# A nanobody against an MmpS family membrane protein, edit by edit

A phenylalanine on a β-strand is the landmark of this site on the target, an MmpS family membrane protein. A valine and a leucine extend it into a hydrophobic patch, and a short helical turn nearby carries two glutamates. The binder is a nanobody of 123 residues.

Target sequence: MKRVMATVLIGATVLLSGACGSGDGGKHGEITYEVSGESGATADVTRVLPPEEGGNSSVTFAAQKLPLSQNARISKGTFEVRATASKGAATCRIVVDGKEADKRTGAPGKEVTCKATVAES

Starting nanobody: QVQLQESGGGLVQAGGSLRLSCAASERTFSTYSIGWFRQAPGREREFLAQITSDGENKYYAESVKDRTTISRDNAKNTVYLEMNNLNADDTGIYFCAAIRRPFRFSSSSYDYWGQGTQVTVSS

The predicted pose of the binder on its target:
């Protein structure tokens, strides 16, 4: 399997979103982290992990090819992605249940941070 | 099934480096992503790094990313962990573990574990 297929399969929502969980119909259940930048750039991308994935820790995904998209299933909480591009500026974006929750573009060479808080209702 | 063996532990001086190896004899080793964990006395196992089966992607705990390198040589069925600038907080038992699907960082997600190798950092 190519890495594009693996990335899509890691987001269990690909298998479920054919019937539910995609688009703007649900309030919870899916988050997408996006990072983009100039052509050919890579980025170190850091995510704060929810308790069920490693609890209270942050993991850095080294030298990720851009654009990057990562899906995860979620419950309520605070979600964060940070990115520093190998060249130029990085743009991060967080989408919750198909709706953009945050989007920011950093200065060239600087870390950019996107955050979202998903409340109980 | 994969039987994993760590090596390279021992006594290290503060400020020094460790270089650990994780090996298996089974050819299916190359189809697994490999993670490194450590367990300090009285603490739970802590994720350090993961490398995908093809070596294309590497993931690091943020707390150690600046001084840690994970790599693999599938021809030798071996994954390596290098960590520099050690201090007393790095003392503990270091484990490698195998998982079919990458992008999982909880110790409970890993299928096979080595027995661990002790690293002790002295001043």

Every structure and every effect on binding described here is computed, and none has been measured. Numbering runs sequentially along each chain and follows no antibody scheme.

In the starting model, binder Lys58, Tyr60 and Glu62 make backbone hydrogen bonds to target Ala62, Thr60 and Ser58 respectively, much as paired strands do. The landmark, target Phe61, meets binder Tyr59 from CDR2 and Phe103 and Phe105 from CDR3. Each variant is built on and compared with the best design so far, which we call the reference.

## Asn57Lys and Lys58Met

In CDR2, Asn57 hydrogen-bonds to target Gln64, while Lys58 pairs its backbone with target Ala62. Assuming the binder acquires both edits, the complex is predicted to be far less stable. No reliable pose emerges and the edits come together, so we cannot assign the damage to either. The starting design remains the reference.

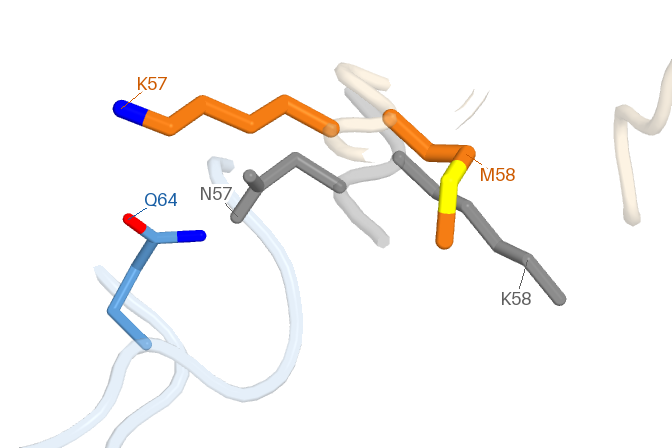
Asn57Lys and Lys58Met near target Gln64, with old side chains in gray, new ones in orange and the target in blue. Here and below, any dashes link polar atoms that lie close in one sampled model; a bond that most other predictions lack is treated as absent in the text.

## Ser106Leu

Ser106, in CDR3, makes a backbone hydrogen bond to target Glu53 in the helical turn. If Ser106Leu is tested, it should come out ahead of the reference. In place of that bond, the leucine rests against target Glu53 and Gly54, probably covering surface that serine is too small to reach. Leu106 is carried forward.

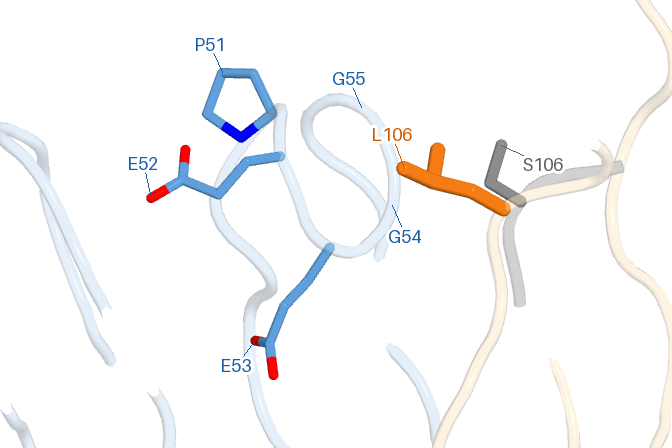
Ser106Leu beside the target stretch from Pro51 to Gly55.

## Phe105Trp

Binder Phe105 lies across the hydrophobic patch, touching target Leu49, Val59 and Phe61. Think of Phe105Trp as a large downgrade to predicted binding. The model can no longer place the nanobody with confidence. Tryptophan is still aromatic, so the likely trouble is the size and shape of its double ring.

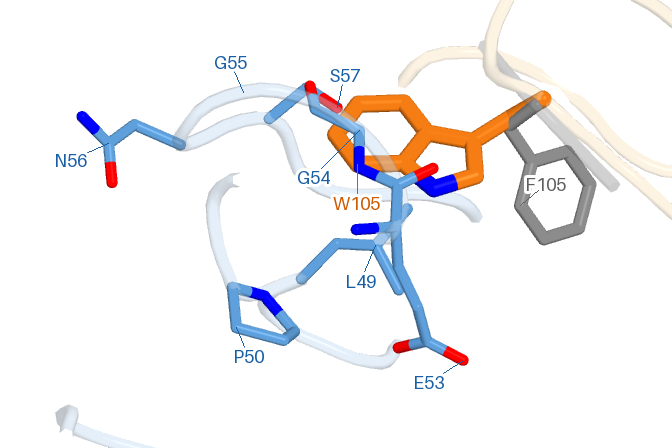
Phe105Trp laid onto the reference pose, with target Leu49, Pro50 and Glu53 through Ser57.

## Asn57Ser and Phe103Val

This variant shortens both Asn57, the partner of target Gln64, and Phe103, which leans on target Phe61. Introducing the pair decreases the computed affinity, and neither is kept. Ser57 only grazes Gln64, and Val103 finds no consistent contact with the target. Both side chains seem to fall short of their partners, though this variant cannot say which loss matters more.

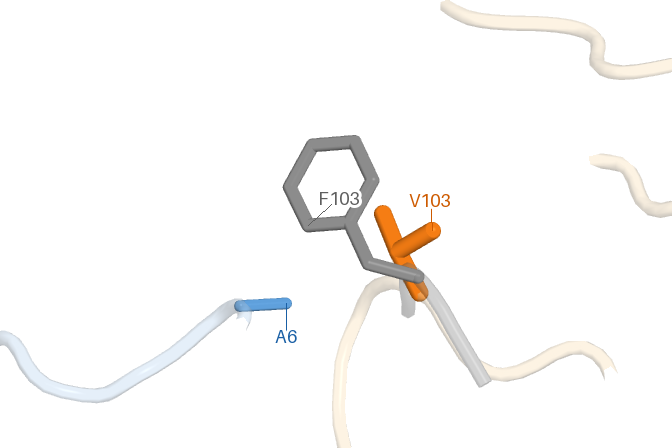
Phe103Val with target Ala6, the earlier binder laid onto the variant's pose.

## Asn57Met

Here the binder amide that bonds to target Gln64 becomes a longer, flexible thioether. Per the model, Asn57Met probably impairs recognition of the target severely. There is no trustworthy pose to inspect, but methionine is a poor hydrogen-bonding partner, and the loss of that polar contact is a plausible cause.

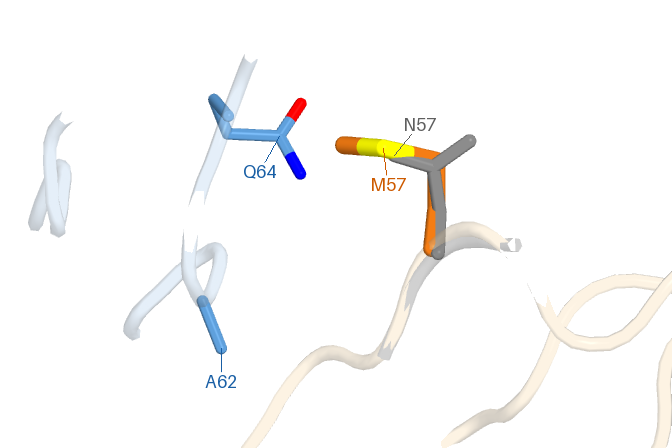
Asn57Met laid onto the reference pose, near target Ala62 and Gln64.

## Asn57Phe

The same asparagine, facing target Gln64, now becomes an aromatic ring. With this edit in place, the complex is expected to be far less stable. The docking again becomes uncertain. Phenylalanine cannot replace the amide's hydrogen bond, and its extra hydrophobic surface apparently offers no compensation beside this target loop.

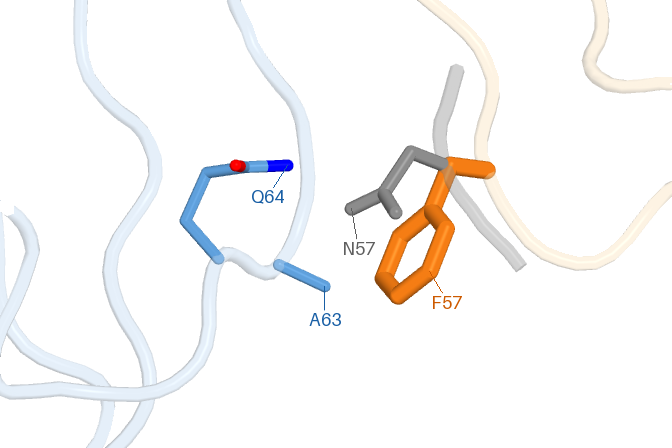
Asn57Phe next to target Ala63 and Gln64.

## Phe103Val

The binder's Phe103 ring, which sits against target Phe61, is now replaced with Asn57 left in place. If tested, Phe103Val should finish far behind the reference. The model finds no convincing arrangement of the two chains. This isolates position 103 and suggests that a small branched side chain cannot stand in for the ring against Phe61.

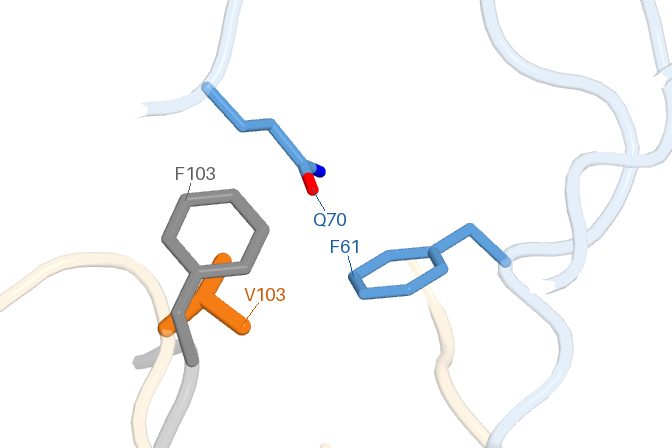
Phe103Val with target Phe61 and Gln70.

## Leu106Gln

Binder Leu106 covers target Glu53 and Gly54, and glutamine offers similar bulk with a polar tip. Think of this edit as a steep downgrade to modelled binding. No dependable pose remains. Losing nonpolar surface against the turn may contribute, but the contacts do not explain so large a drop.

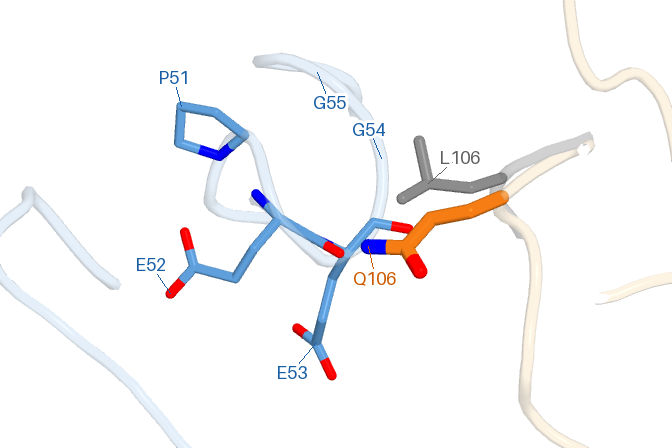
Leu106Gln laid onto the reference pose, beside target Pro51 through Gly55.

## Asn57Ser

Taken alone, this edit keeps a polar group opposite target Gln64 but shortens its reach. Introducing Asn57Ser sharply decreases the predicted affinity. The binding mode is left unresolved, and it appears that polarity alone is insufficient here. Curiously, Asn57Ser and Phe103Val each cost more alone than they do together. The contacts do not explain this, and it warns against adding up computed effects.

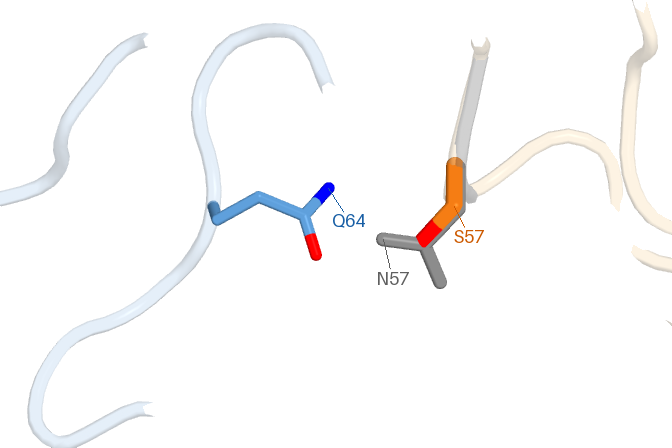
Asn57Ser laid onto the reference pose, opposite target Gln64.

## Asn57Asp and Leu106Lys

Two binder positions gain a charge: Asn57, bonded to target Gln64, and Leu106, lying on target Glu53 and Gly54. Per the model, the pair probably enhances recognition, and both edits enter the reference.

Asp57 keeps the hydrogen bond to Gln64, and Lys106 keeps the packing on Glu53 and Gly54. Aspartate has nearly the shape of asparagine and can accept a bond from the glutamine amide. Lysine offers a run of methylenes for packing and a positive tip that may suit the acidic turn, although no salt bridge is seen. Either edit, or both, could account for the gain.

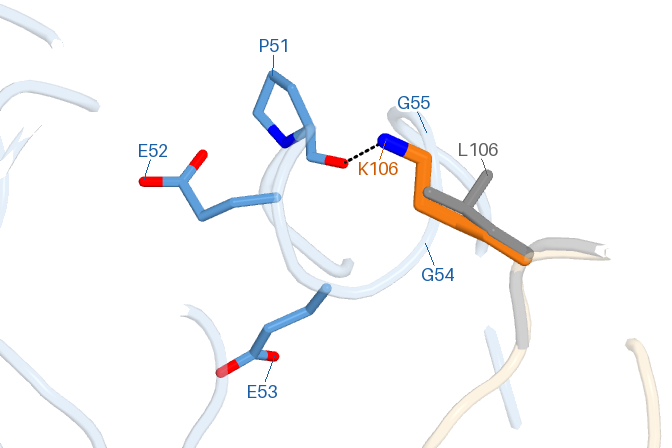
Leu106Lys beside target Pro51 through Gly55, the earlier binder laid onto the variant's pose.

## Lys106Tyr

The flexible binder lysine on target Glu53 and Gly54 is exchanged for a phenol ring. Assuming the binder takes on Lys106Tyr, the modelled complex will be far less stable. Its geometry is too uncertain to read. The edit removes a positive charge and adds rigid bulk, and either could sit badly with the turn.

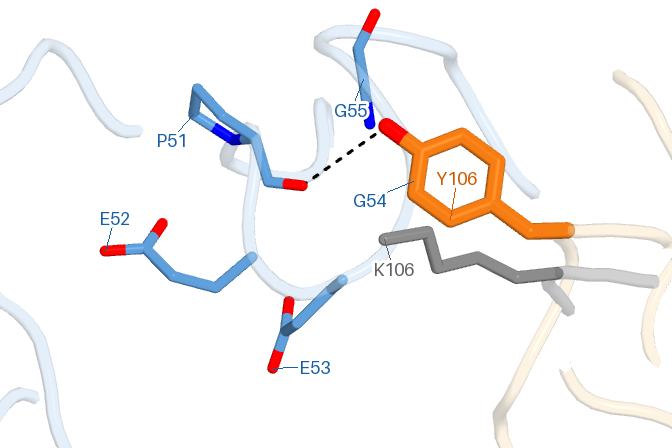
Lys106Tyr alongside target Pro51 through Gly55.

## Phe105Val

Binder Phe105, which spans target Leu49, Val59 and Phe61, becomes smaller while staying hydrophobic. Put to the test, Phe105Val is expected to trail the reference by a wide margin. The model settles on no credible pose. Since tryptophan also fares badly, the patch seems to need a side chain of about phenylalanine's size and shape.

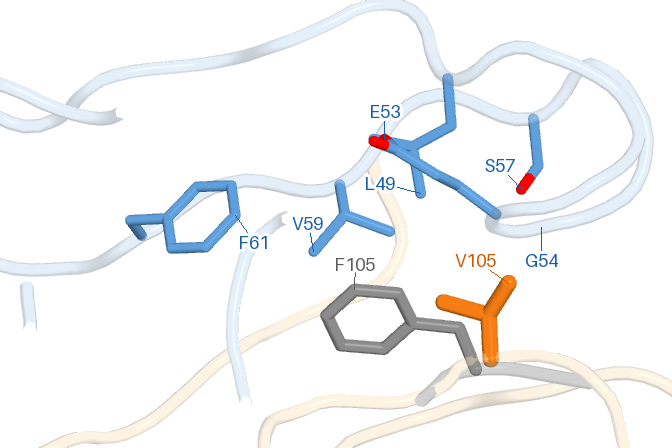
Phe105Val laid onto the reference pose, among target Leu49, Glu53, Gly54, Ser57, Val59 and Phe61.

## Tyr59Ile

Binder Tyr59 sits between two residues that pair with the target backbone, and its ring touches target Phe61. Think of Tyr59Ile as a large upgrade to predicted binding. Isoleucine keeps the contact with Phe61 and adds one with target Val59. It probably fits the hydrophobic face of the strand more snugly, and as a β-branched residue it may also favor the extended backbone that the pairing needs. Ile59 joins the reference.

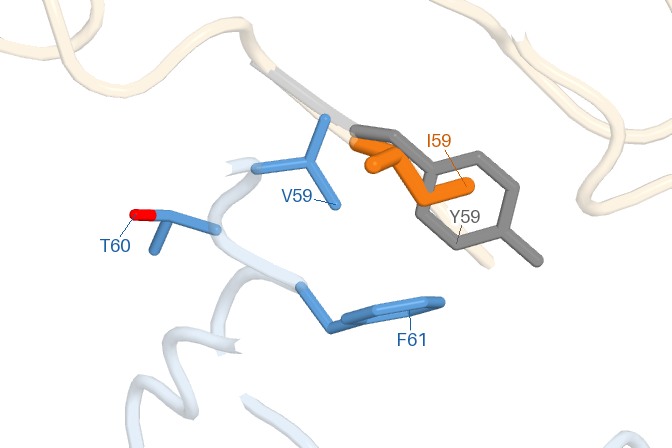
Tyr59Ile against target Val59, Thr60 and Phe61.

## Ile59Leu

Binder Ile59 touches target Val59 and Phe61, and leucine moves its branch point out by one carbon. Introducing Ile59Leu decreases the computed affinity. Leucine reaches the same two residues, but neighboring binder Tyr60 loses its packing against target Ala62. Because the side chains are isomers, this points to shape, with the β-branch perhaps helping to hold the adjoining segment in place.

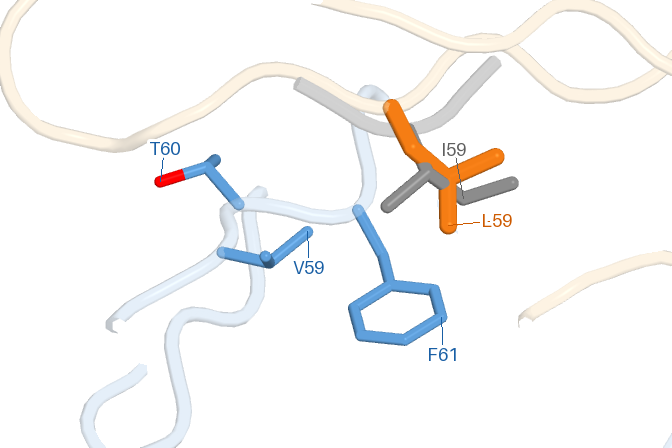
Ile59Leu against target Val59, Thr60 and Phe61.

## Phe105Val again

The binder ring on target Leu49, Val59 and Phe61 is once more cut back to valine, now with Ile59 present. Per the model, this probably impairs recognition greatly. This time there is a pose to read: Val105 touches target Leu49 and Gly54 and makes a backbone hydrogen bond to Glu53, but it reaches neither Val59 nor Phe61. The new contacts at the turn apparently cannot make up for losing hold of the strand.

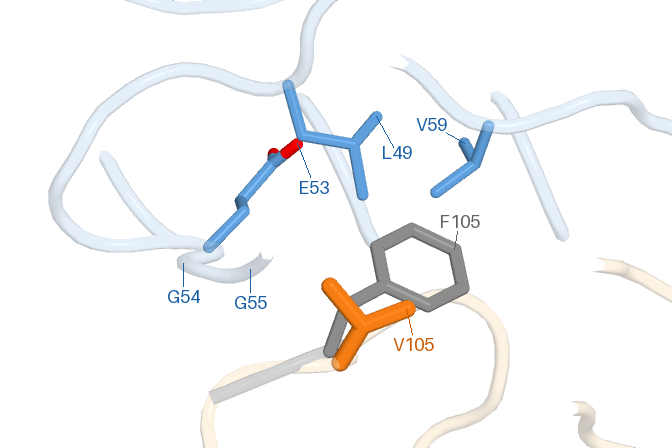
Phe105Val with target Leu49, Glu53, Gly54, Gly55 and Val59, the earlier binder laid onto the variant's pose.

## Lys106Phe

In the current reference, binder Lys106 lies along target Glu52 as well as Glu53 and Gly54. With phenylalanine in its place, the complex is predicted to be less stable. The ring retains Glu53 and Gly54 but loses Glu52. As with tyrosine, a neutral aromatic seems a poorer match for this acidic turn than a flexible cation.

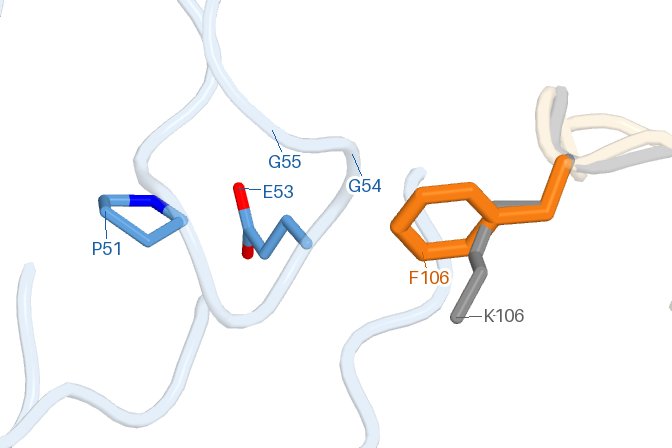
Lys106Phe with target Pro51, Glu53, Gly54 and Gly55, the earlier binder laid onto the variant's pose.

## Lys106Arg

The same lysine, spanning target Glu52 to Gly54, trades its amine for a guanidinium group. If Lys106Arg is tested, it should come out about level with the reference. Arginine touches the same residues, which suggests that length and positive charge matter more than the exact head group. Lys106 stays.

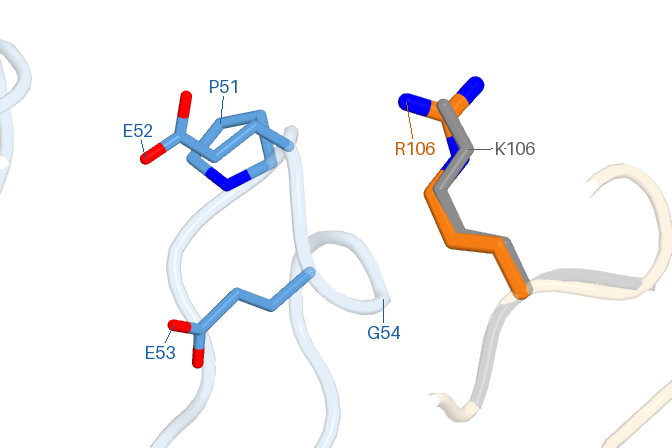
Lys106Arg beside target Pro51 through Gly54.

## The design with Asn57Asp, Tyr59Ile and Ser106Lys

The best design overall carries these three changes, with position 106 reached by way of leucine. It is predicted to bind far better than the starting nanobody, and its interface is modelled with confidence.

Final nanobody: QVQLQESGGGLVQAGGSLRLSCAASERTFSTYSIGWFRQAPGREREFLAQITSDGEDKIYAESVKDRTTISRDNAKNTVYLEMNNLNADDTGIYFCAAIRRPFRFKSSSYDYWGQGTQVTVSS

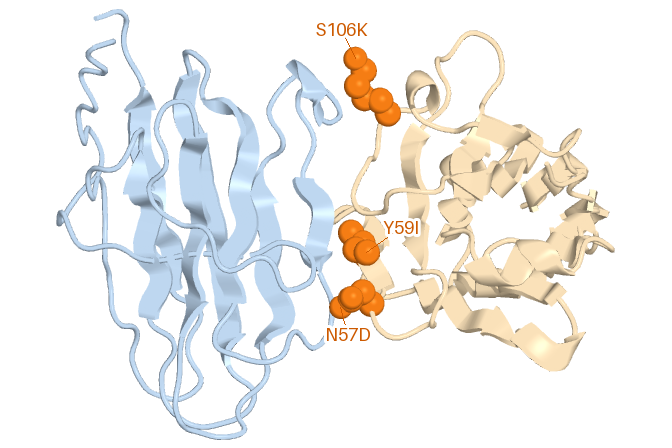
The whole final complex, with the target in pale blue, the binder in pale orange and the side chains of Asp57, Ile59 and Lys106 as orange spheres.

## What this target wants from a binder

The predictions favor a binder that pairs its backbone, through positions 58, 60 and 62, with the target stretch from Ser58 to Ala62. Framework side chains add to this, with Phe47 on target Val59, Lys65 on target Thr60 and Glu62 in a salt bridge with target Arg82, though no variant probes them.

Over the hydrophobic patch around target Phe61, the model prefers β-branched isoleucine at binder position 59, ahead of tyrosine or leucine, and phenylalanine at both 103 and 105. It disfavors valine in place of either ring, and tryptophan at 105.

Opposite target Gln64, binder position 57 does best with a hydrogen-bonding group of aspartate's or asparagine's reach, and the predictions argue against serine, methionine and phenylalanine. At the target's acidic turn, they favor a long, flexible cation at binder position 106, either lysine or arginine. Leucine there is also predicted to improve on serine, while glutamine, tyrosine and phenylalanine are the ones to avoid.